The target is Fur-regulated basic protein A.

Target sequence: MTNDELITELGSEAVLNYERNTALFYLLMEKGIITQEEFDEKFKKIHEHFDEHLKGIFGDEIDSE

Starting minibinder sequence: MSLVEKVKTLIKELKEAKKYLESEIDEVGHAEARKLLYNNVSIDMNTLIKGARRLLKVAENPKPNPDDEKAVRLAMRIILKQMTQ

Folding the sequences together gives this model.
């Protein structure tokens, strides 16, 4: 696998992950299982956890160009 | 920390992130929603871990190559941005 193929595959997998997450979110909303407010609260908790934790370890890698 | 060590640490942290997400899902009371969320987290996180293991193989190549190192660092940023954005 070439470096270009590796980068392209990671990008394609990120798009597939986004699409799957979107479908799951829409389905849960449509079924009335979650609200937008509940989602936003949980997302904020999880995002703050990973943002703090991973930037503490990989700050140079995340912030570099 | 060497690039190889950074990639190994990334793999460890992605496995820990998967466990963290699973523990958050354990708190969901709706049984079918829990099942769907577990499956979704497994696919997402196993995909990232697989990608990081591929980076490790490139980083461990005994022939040092600046282009390979640049690609590994870019790919690490792609993975980390998915977790922190």

All structures and binding outcomes described here are computed predictions, and none has been measured.

## Variant 1: D68P

Asp68, in the binder's third helix, hydrogen-bonds to target Asn3. For the D68P variant, the predicted strength of binding shrinks sharply. Proline only grazes Asn3, and the hydrogen bond is gone. Because proline lacks a backbone NH, it may also unsettle the helix. The starting sequence remains the working design.

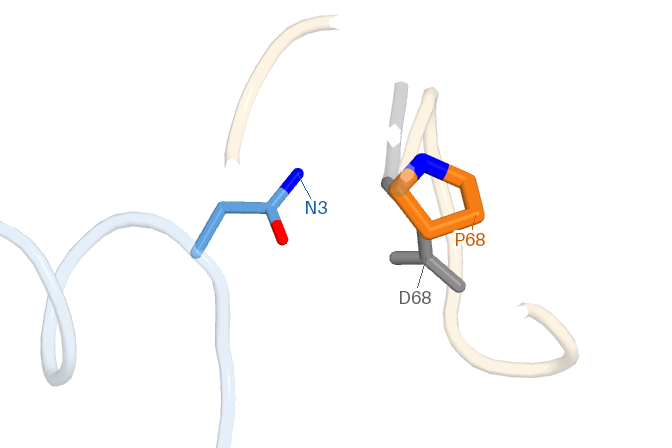
D68P beside target Asn3, with the old side chain in gray, the new one in orange and the target in blue. Each close-up shows one of several predicted models, with close polar atoms joined by dashes; the discussion ignores those that don't recur across predictions.

## Variant 2: D67T

The neighboring binder residue, Asp67, only brushes target Asn3. The modelled interaction made by the D67T variant keeps roughly the strength of the working design. Threonine makes equally faint contact, suggesting that little depends on a charge here. The change is not kept.

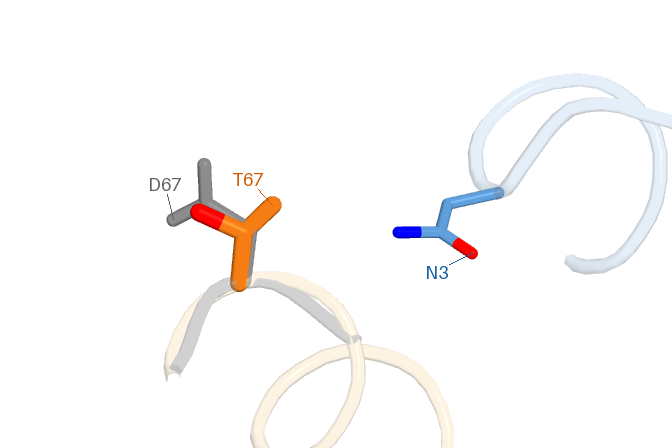
D67T beside target Asn3.

## Variant 3: D68V + L80V

Binder Asp68 hydrogen-bonds to target Asn3, while Leu80, farther along the third helix, rests against target Phe58 and Ile62. Against the target, D68V + L80V is predicted to make for a worse binder.

Val68 loses the hydrogen bond. Val80 retains both partners, but binder Met76 loses target Phe58 and binder Thr84 loses target Asp51. Either change could be responsible, and neither is kept.

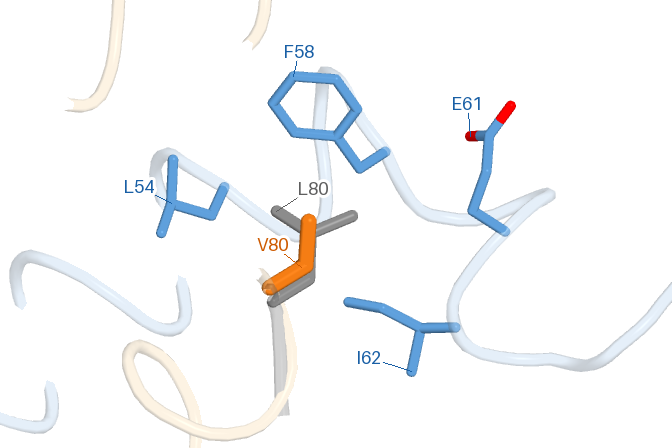
L80V with target Leu54, Phe58, Glu61 and Ile62.

## Variant 4: H30S

His30, in the loop after the binder's first helix, leans on target Ile33. For the H30S variant, the computed strength of binding grows.

Serine scarcely reaches Ile33, but binder Glu24 adds packing and a backbone hydrogen bond with target Lys42, and binder Glu27 gains a salt bridge to target Lys45. Binder Thr84 loses target Asp51. A smaller loop residue may let the acidic end of the helix settle against the lysines. H30S enters the working design.

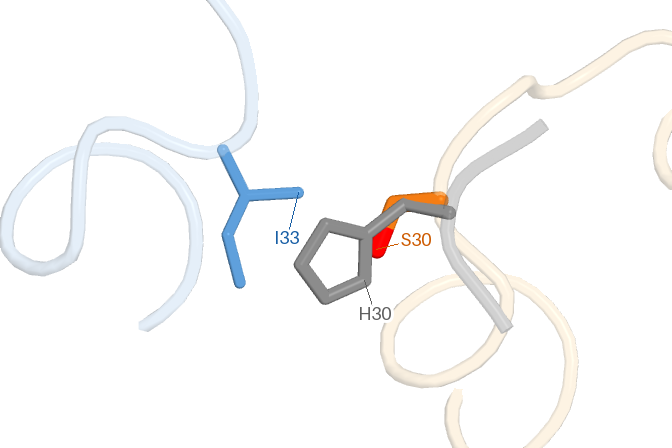
H30S beside target Ile33.

## Variant 5: K50R

Lys50, in the binder's second helix, has no consistent partner on the target. The interaction made by the K50R variant is expected to be about as strong as the working design's. Arginine preserves the positive charge and just reaches target Glu13, apparently too lightly to matter. Lys50 stays.

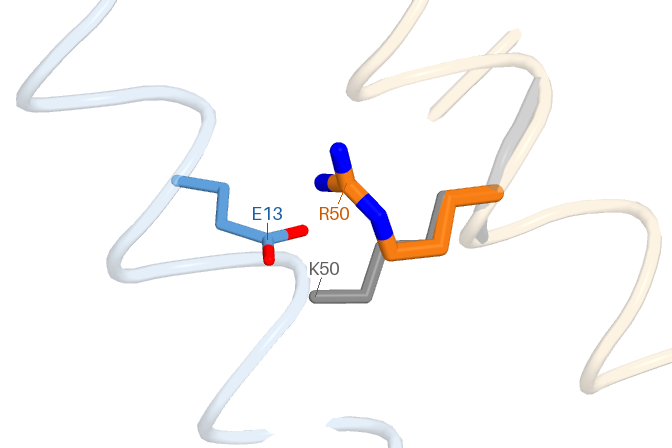
K50R beside target Glu13.

## Variant 6: A71W

Ala71, in the binder's third helix, sits against target Asn3. A71W makes for a worse predicted binder. Tryptophan touches target Asp4 and Ile7 as well as Asn3, so added contact is no guarantee of improvement. Its large ring may be hard to accommodate where the helices approach closely. Ala71 stays.

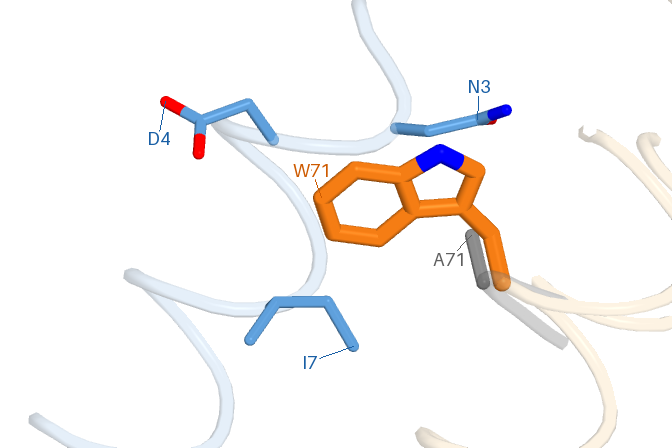
A71W with target Asn3, Asp4 and Ile7.

## Variant 7: A17L + L80A

Ala17, in the binder's first helix, meets target Phe50, and binder Leu80 meets target Phe58 and Ile62. For the A17L + L80A variant, the predicted strength of binding falls steeply.

Leu17 still touches Phe50, while Ala80 contacts target Leu54 and Phe58 but not Ile62. Binder Thr9 and Leu10 shift from target Phe58 to Ile57. Adding bulk on one helix and removing it from another may upset their shared packing, though the two effects cannot be separated. Both changes are dropped.

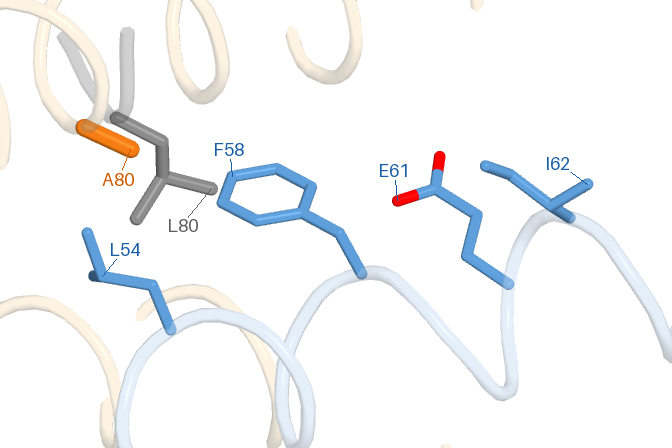
L80A with target Leu54, Phe58, Glu61 and Ile62.

## Variant 8: A75G

Ala75, midway along the binder's third helix, lightly touches target Ile7 and Leu10. The modelled interaction made by the A75G variant gains strength over the working design.

Glycine makes the same faint contacts. Binder Leu55 gains target Leu10, while binder Ile78 and Ile79 lose their packing against target Ile7 and Leu10, respectively. Glycine usually destabilizes helices, and these contacts do not clearly explain the gain, although removing a methyl group may allow a better fit. A75G is carried forward.

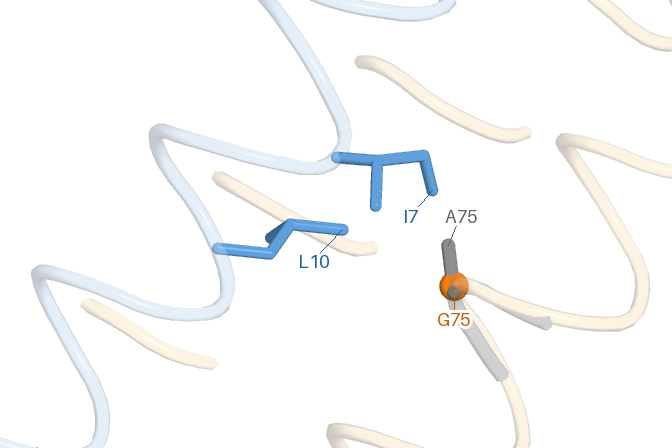
A75G with target Ile7 and Leu10.

## Variant 9: R77H

Arg77, in the binder's third helix, hydrogen-bonds to the backbone of target Ser64. Against the target, R77H makes for an essentially unchanged binder in the prediction. Histidine bonds to the backbone of target Glu61 instead and lies against Glu65, so one polar contact seems to replace another. Arg77 stays.

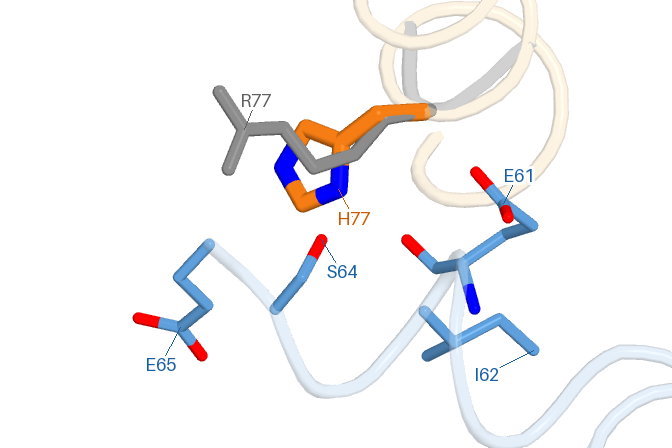
R77H with target Glu61, Ile62, Ser64 and Glu65.

## Variant 10: A71D

Binder Ala71 still rests against target Asn3. For the A71D variant, the computed strength of binding persists at about the same level. Aspartate maintains that contact and adds a hydrogen bond to Asn3. It may fit more easily than tryptophan, with the cost of shedding water offsetting the new bond. The change is not kept.

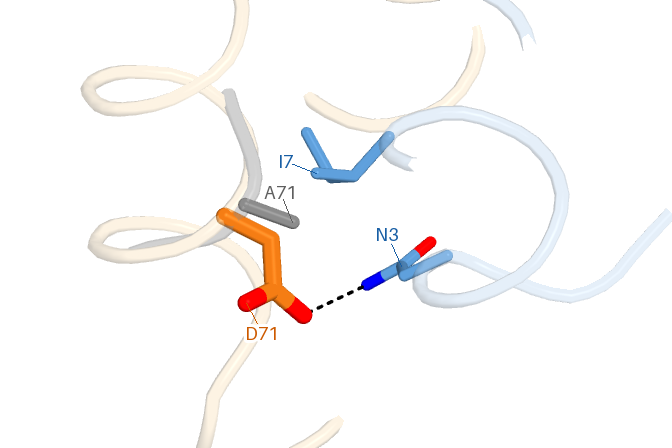
A71D with target Asn3 and Ile7.

## Variant 11: I79Y

Ile79, in the binder's third helix, now only skims target Leu10. The predicted interaction made by the I79Y variant loses strength against the working design.

Tyrosine makes fuller contact with Leu10, but binder Ile78 loses that same partner and binder Gln82 loses target Ala14. The larger side chain may gain its contact at its neighbors' expense. Ile79 stays.

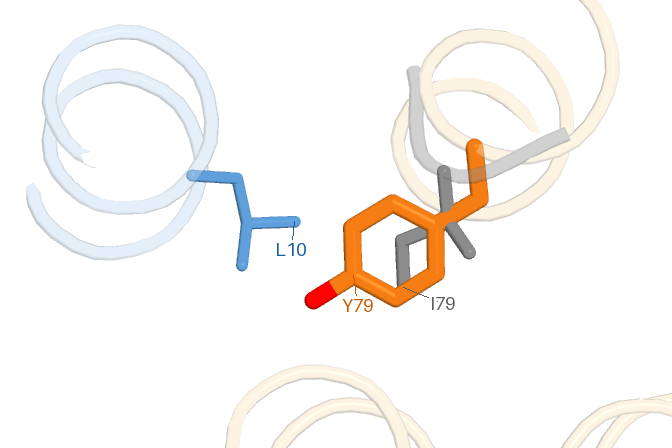
I79Y beside target Leu10.

## Variant 12: T9K

Thr9, in the binder's first helix, lies against target Phe58. T9K is expected to make for a binder of much the same strength. Lysine touches target Ile57 as well as Phe58, probably through the carbon portion of its side chain, with no evident benefit. Thr9 stays.

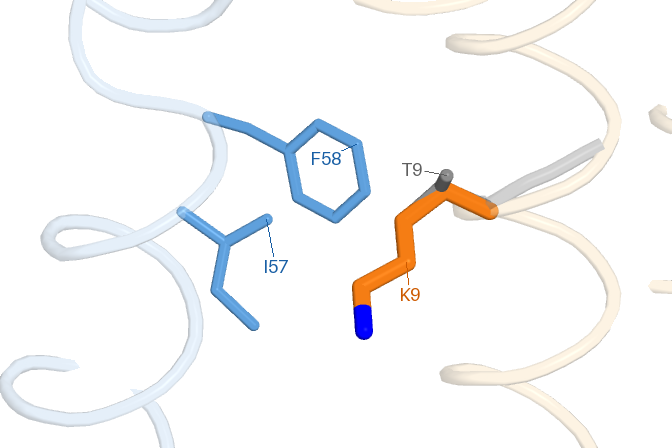
T9K with target Ile57 and Phe58.

## Variant 13: L80M + M83H

In the working design, Leu80 contacts target Leu54, Phe58 and Ile62. A helical turn away, binder Met83 contacts target Phe50 and Leu54. For the L80M + M83H variant, the modelled strength of binding shrinks greatly.

Met80 loses Leu54, His83 retains both partners, and binder Glu13 loses target Phe58. A polar histidine may suit this oily patch poorly, and methionine may fill leucine's space less well. Neither effect is isolated, and both changes are dropped.

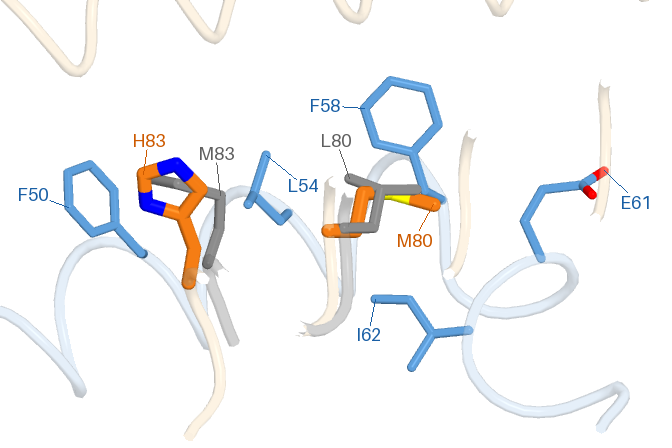
L80M + M83H with target Phe50, Leu54, Phe58, Glu61 and Ile62.

## Variant 14: L48M + M83L

Leu48, in the binder's second helix, grazes target Asn17, while binder Met83 sits against target Phe50 and Leu54. The interaction made by the L48M + M83L variant is predicted to gain strength over the working design.

Both positions keep their partners, so the contacts alone do not explain the gain. Leucine may provide hydrophobic packing with less flexibility to lose than methionine, but Met48 could also contribute. Both changes join the working design.

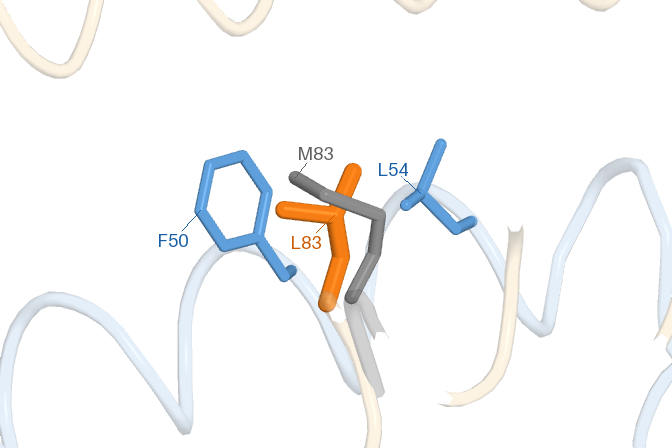
M83L with target Phe50 and Leu54.

## Variant 15: Y20K + I79M

Tyr20, in the binder's first helix, spans target Ile46, His49 and Phe50, while binder Ile79 brushes target Leu10. Against the target, Y20K + I79M makes for a worse computed binder.

Lys20 loses Ile46, and Met79 makes fuller contact with Leu10. Binder Glu24 and Leu55 lose packing against target Lys45 and Leu6, respectively. Trading a broad ring for a charged chain plausibly weakens the hydrophobic interface, though I79M may share the blame. Neither change is kept.

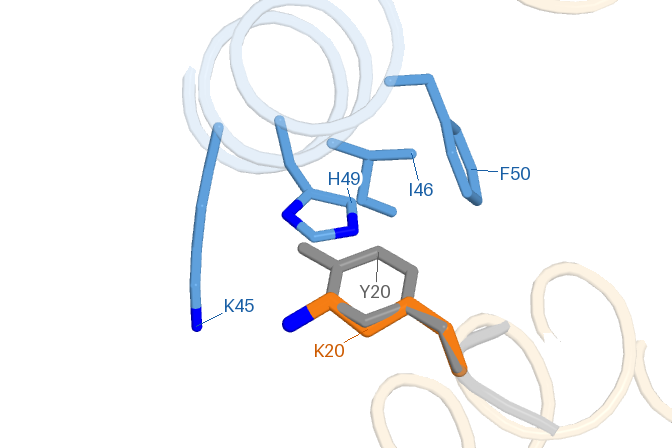
Y20K with target Lys45, Ile46, His49 and Phe50.

## Variant 16: T84I

Thr84, near the end of the binder's third helix, touches target Leu54. For the T84I variant, the predicted strength of binding holds roughly steady. Isoleucine also reaches target Phe50 and Lys55, but contacts so near the chain end may be too loosely held to add much. Thr84 stays.

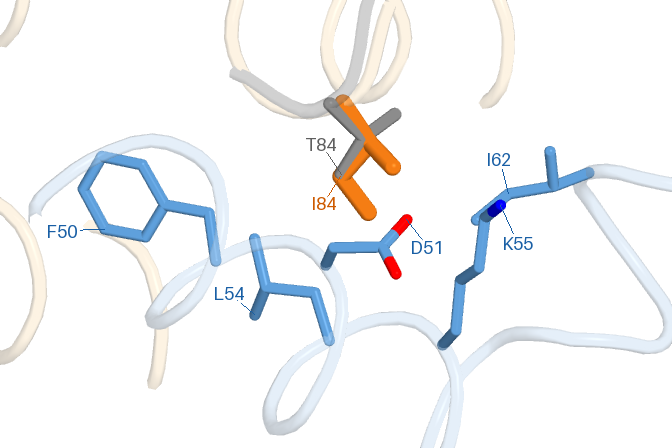
T84I with target Phe50, Asp51, Leu54, Lys55 and Ile62.

## Variant 17: R77K + I78V

Binder Arg77 now lies against target Glu65, and binder Ile78 against target Leu10. The modelled interaction made by the R77K + I78V variant keeps about the strength of the working design. Lys77 hydrogen-bonds to the backbone of target Ser64, and Val78 retains Leu10. Each change preserves the side chain's general chemistry, which may explain the tolerance. Neither is adopted.

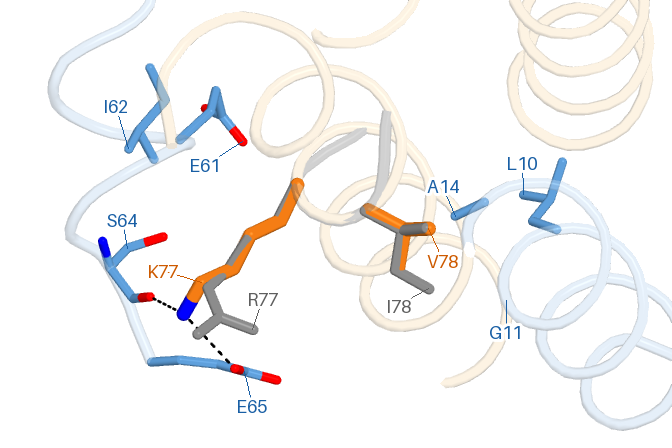
R77K + I78V with target residues including Leu10, Ser64 and Glu65.

## Variant 18: L80W

Binder Leu80 nestles among target Leu54, Phe58 and Ile62. L80W is predicted to make for a far worse binder. Tryptophan touches the same residues, so the likely problem is fit, with a rigid, bulky ring in a space suited to leucine. Here the loss traces to position 80 alone. Leu80 stays.

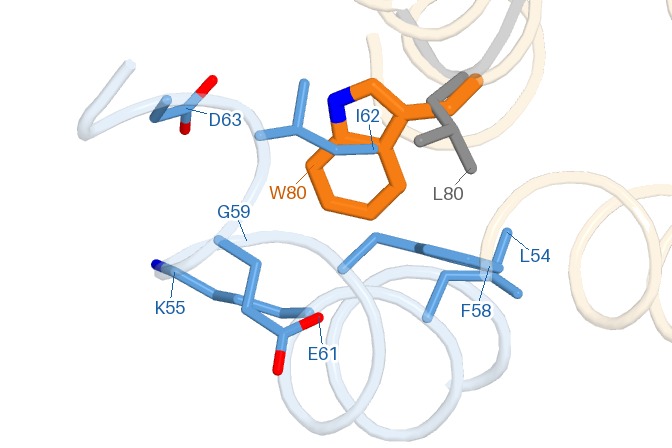
L80W with target residues including Leu54, Phe58 and Ile62.

## Variant 19: N39A + P64A

Neither Asn39, in the binder's second helix, nor Pro64, in the following loop, makes lasting contact with the target. For the N39A + P64A variant, the expected strength of binding persists largely unchanged. The alanines find no stable partners either, consistent with both positions lying outside the interface. Neither change is kept.

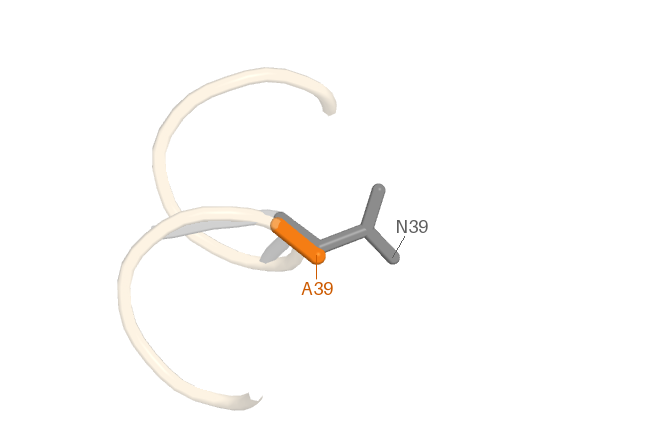
N39A, with no target residue close enough to be drawn.

## The final design and what the predictions favor

The best design carries H30S + L48M + A75G + M83L. It is predicted to bind far better than the start, and its interface is modelled with confidence.

Final sequence: MSLVEKVKTLIKELKEAKKYLESEIDEVGSAEARKLLYNNVSIDMNTMIKGARRLLKVAENPKPNPDDEKAVRLGMRIILKQLTQ

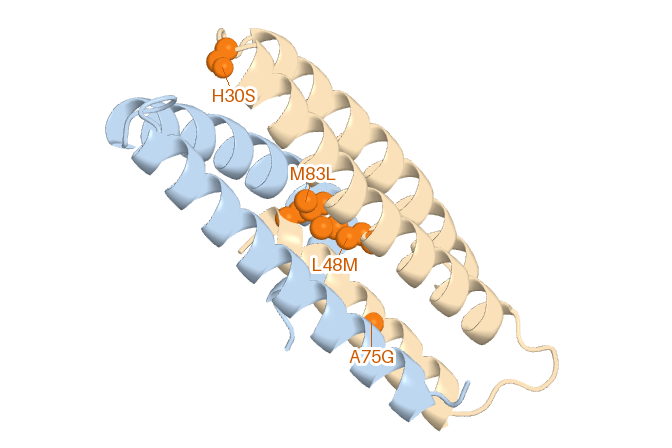
The final complex, with the target in pale blue, the binder in pale orange and the side chains that differ from the start as orange spheres.

The predictions favor well-fitted hydrophobic side chains over target Ile46, Phe50, Leu54, Phe58 and Ile62. On the binder, that means leucine at 80, where every variant with a replacement fares worse. Paired changes also point, less firmly, to leucine at 83, tyrosine at 20 and alanine at 17.

Near target Asn3, Ile7 and Leu10, the predictions favor modest size on the binder: glycine at 75, alanine or aspartate at 71, isoleucine at 79 and a hydrogen-bonding aspartate at 68. Serine is preferred to histidine at loop position 30, alongside salt bridges from binder Glu24 and Glu27 to target Lys42 and Lys45. Binder Asn40 and Asp44 make polar contacts with target Arg20 and Asn21, though no variant tests their importance.

The binder changes to avoid, by these predictions, are proline at 68 and large aromatic rings at 71, 79 or 80, even when the extra bulk touches more of the target.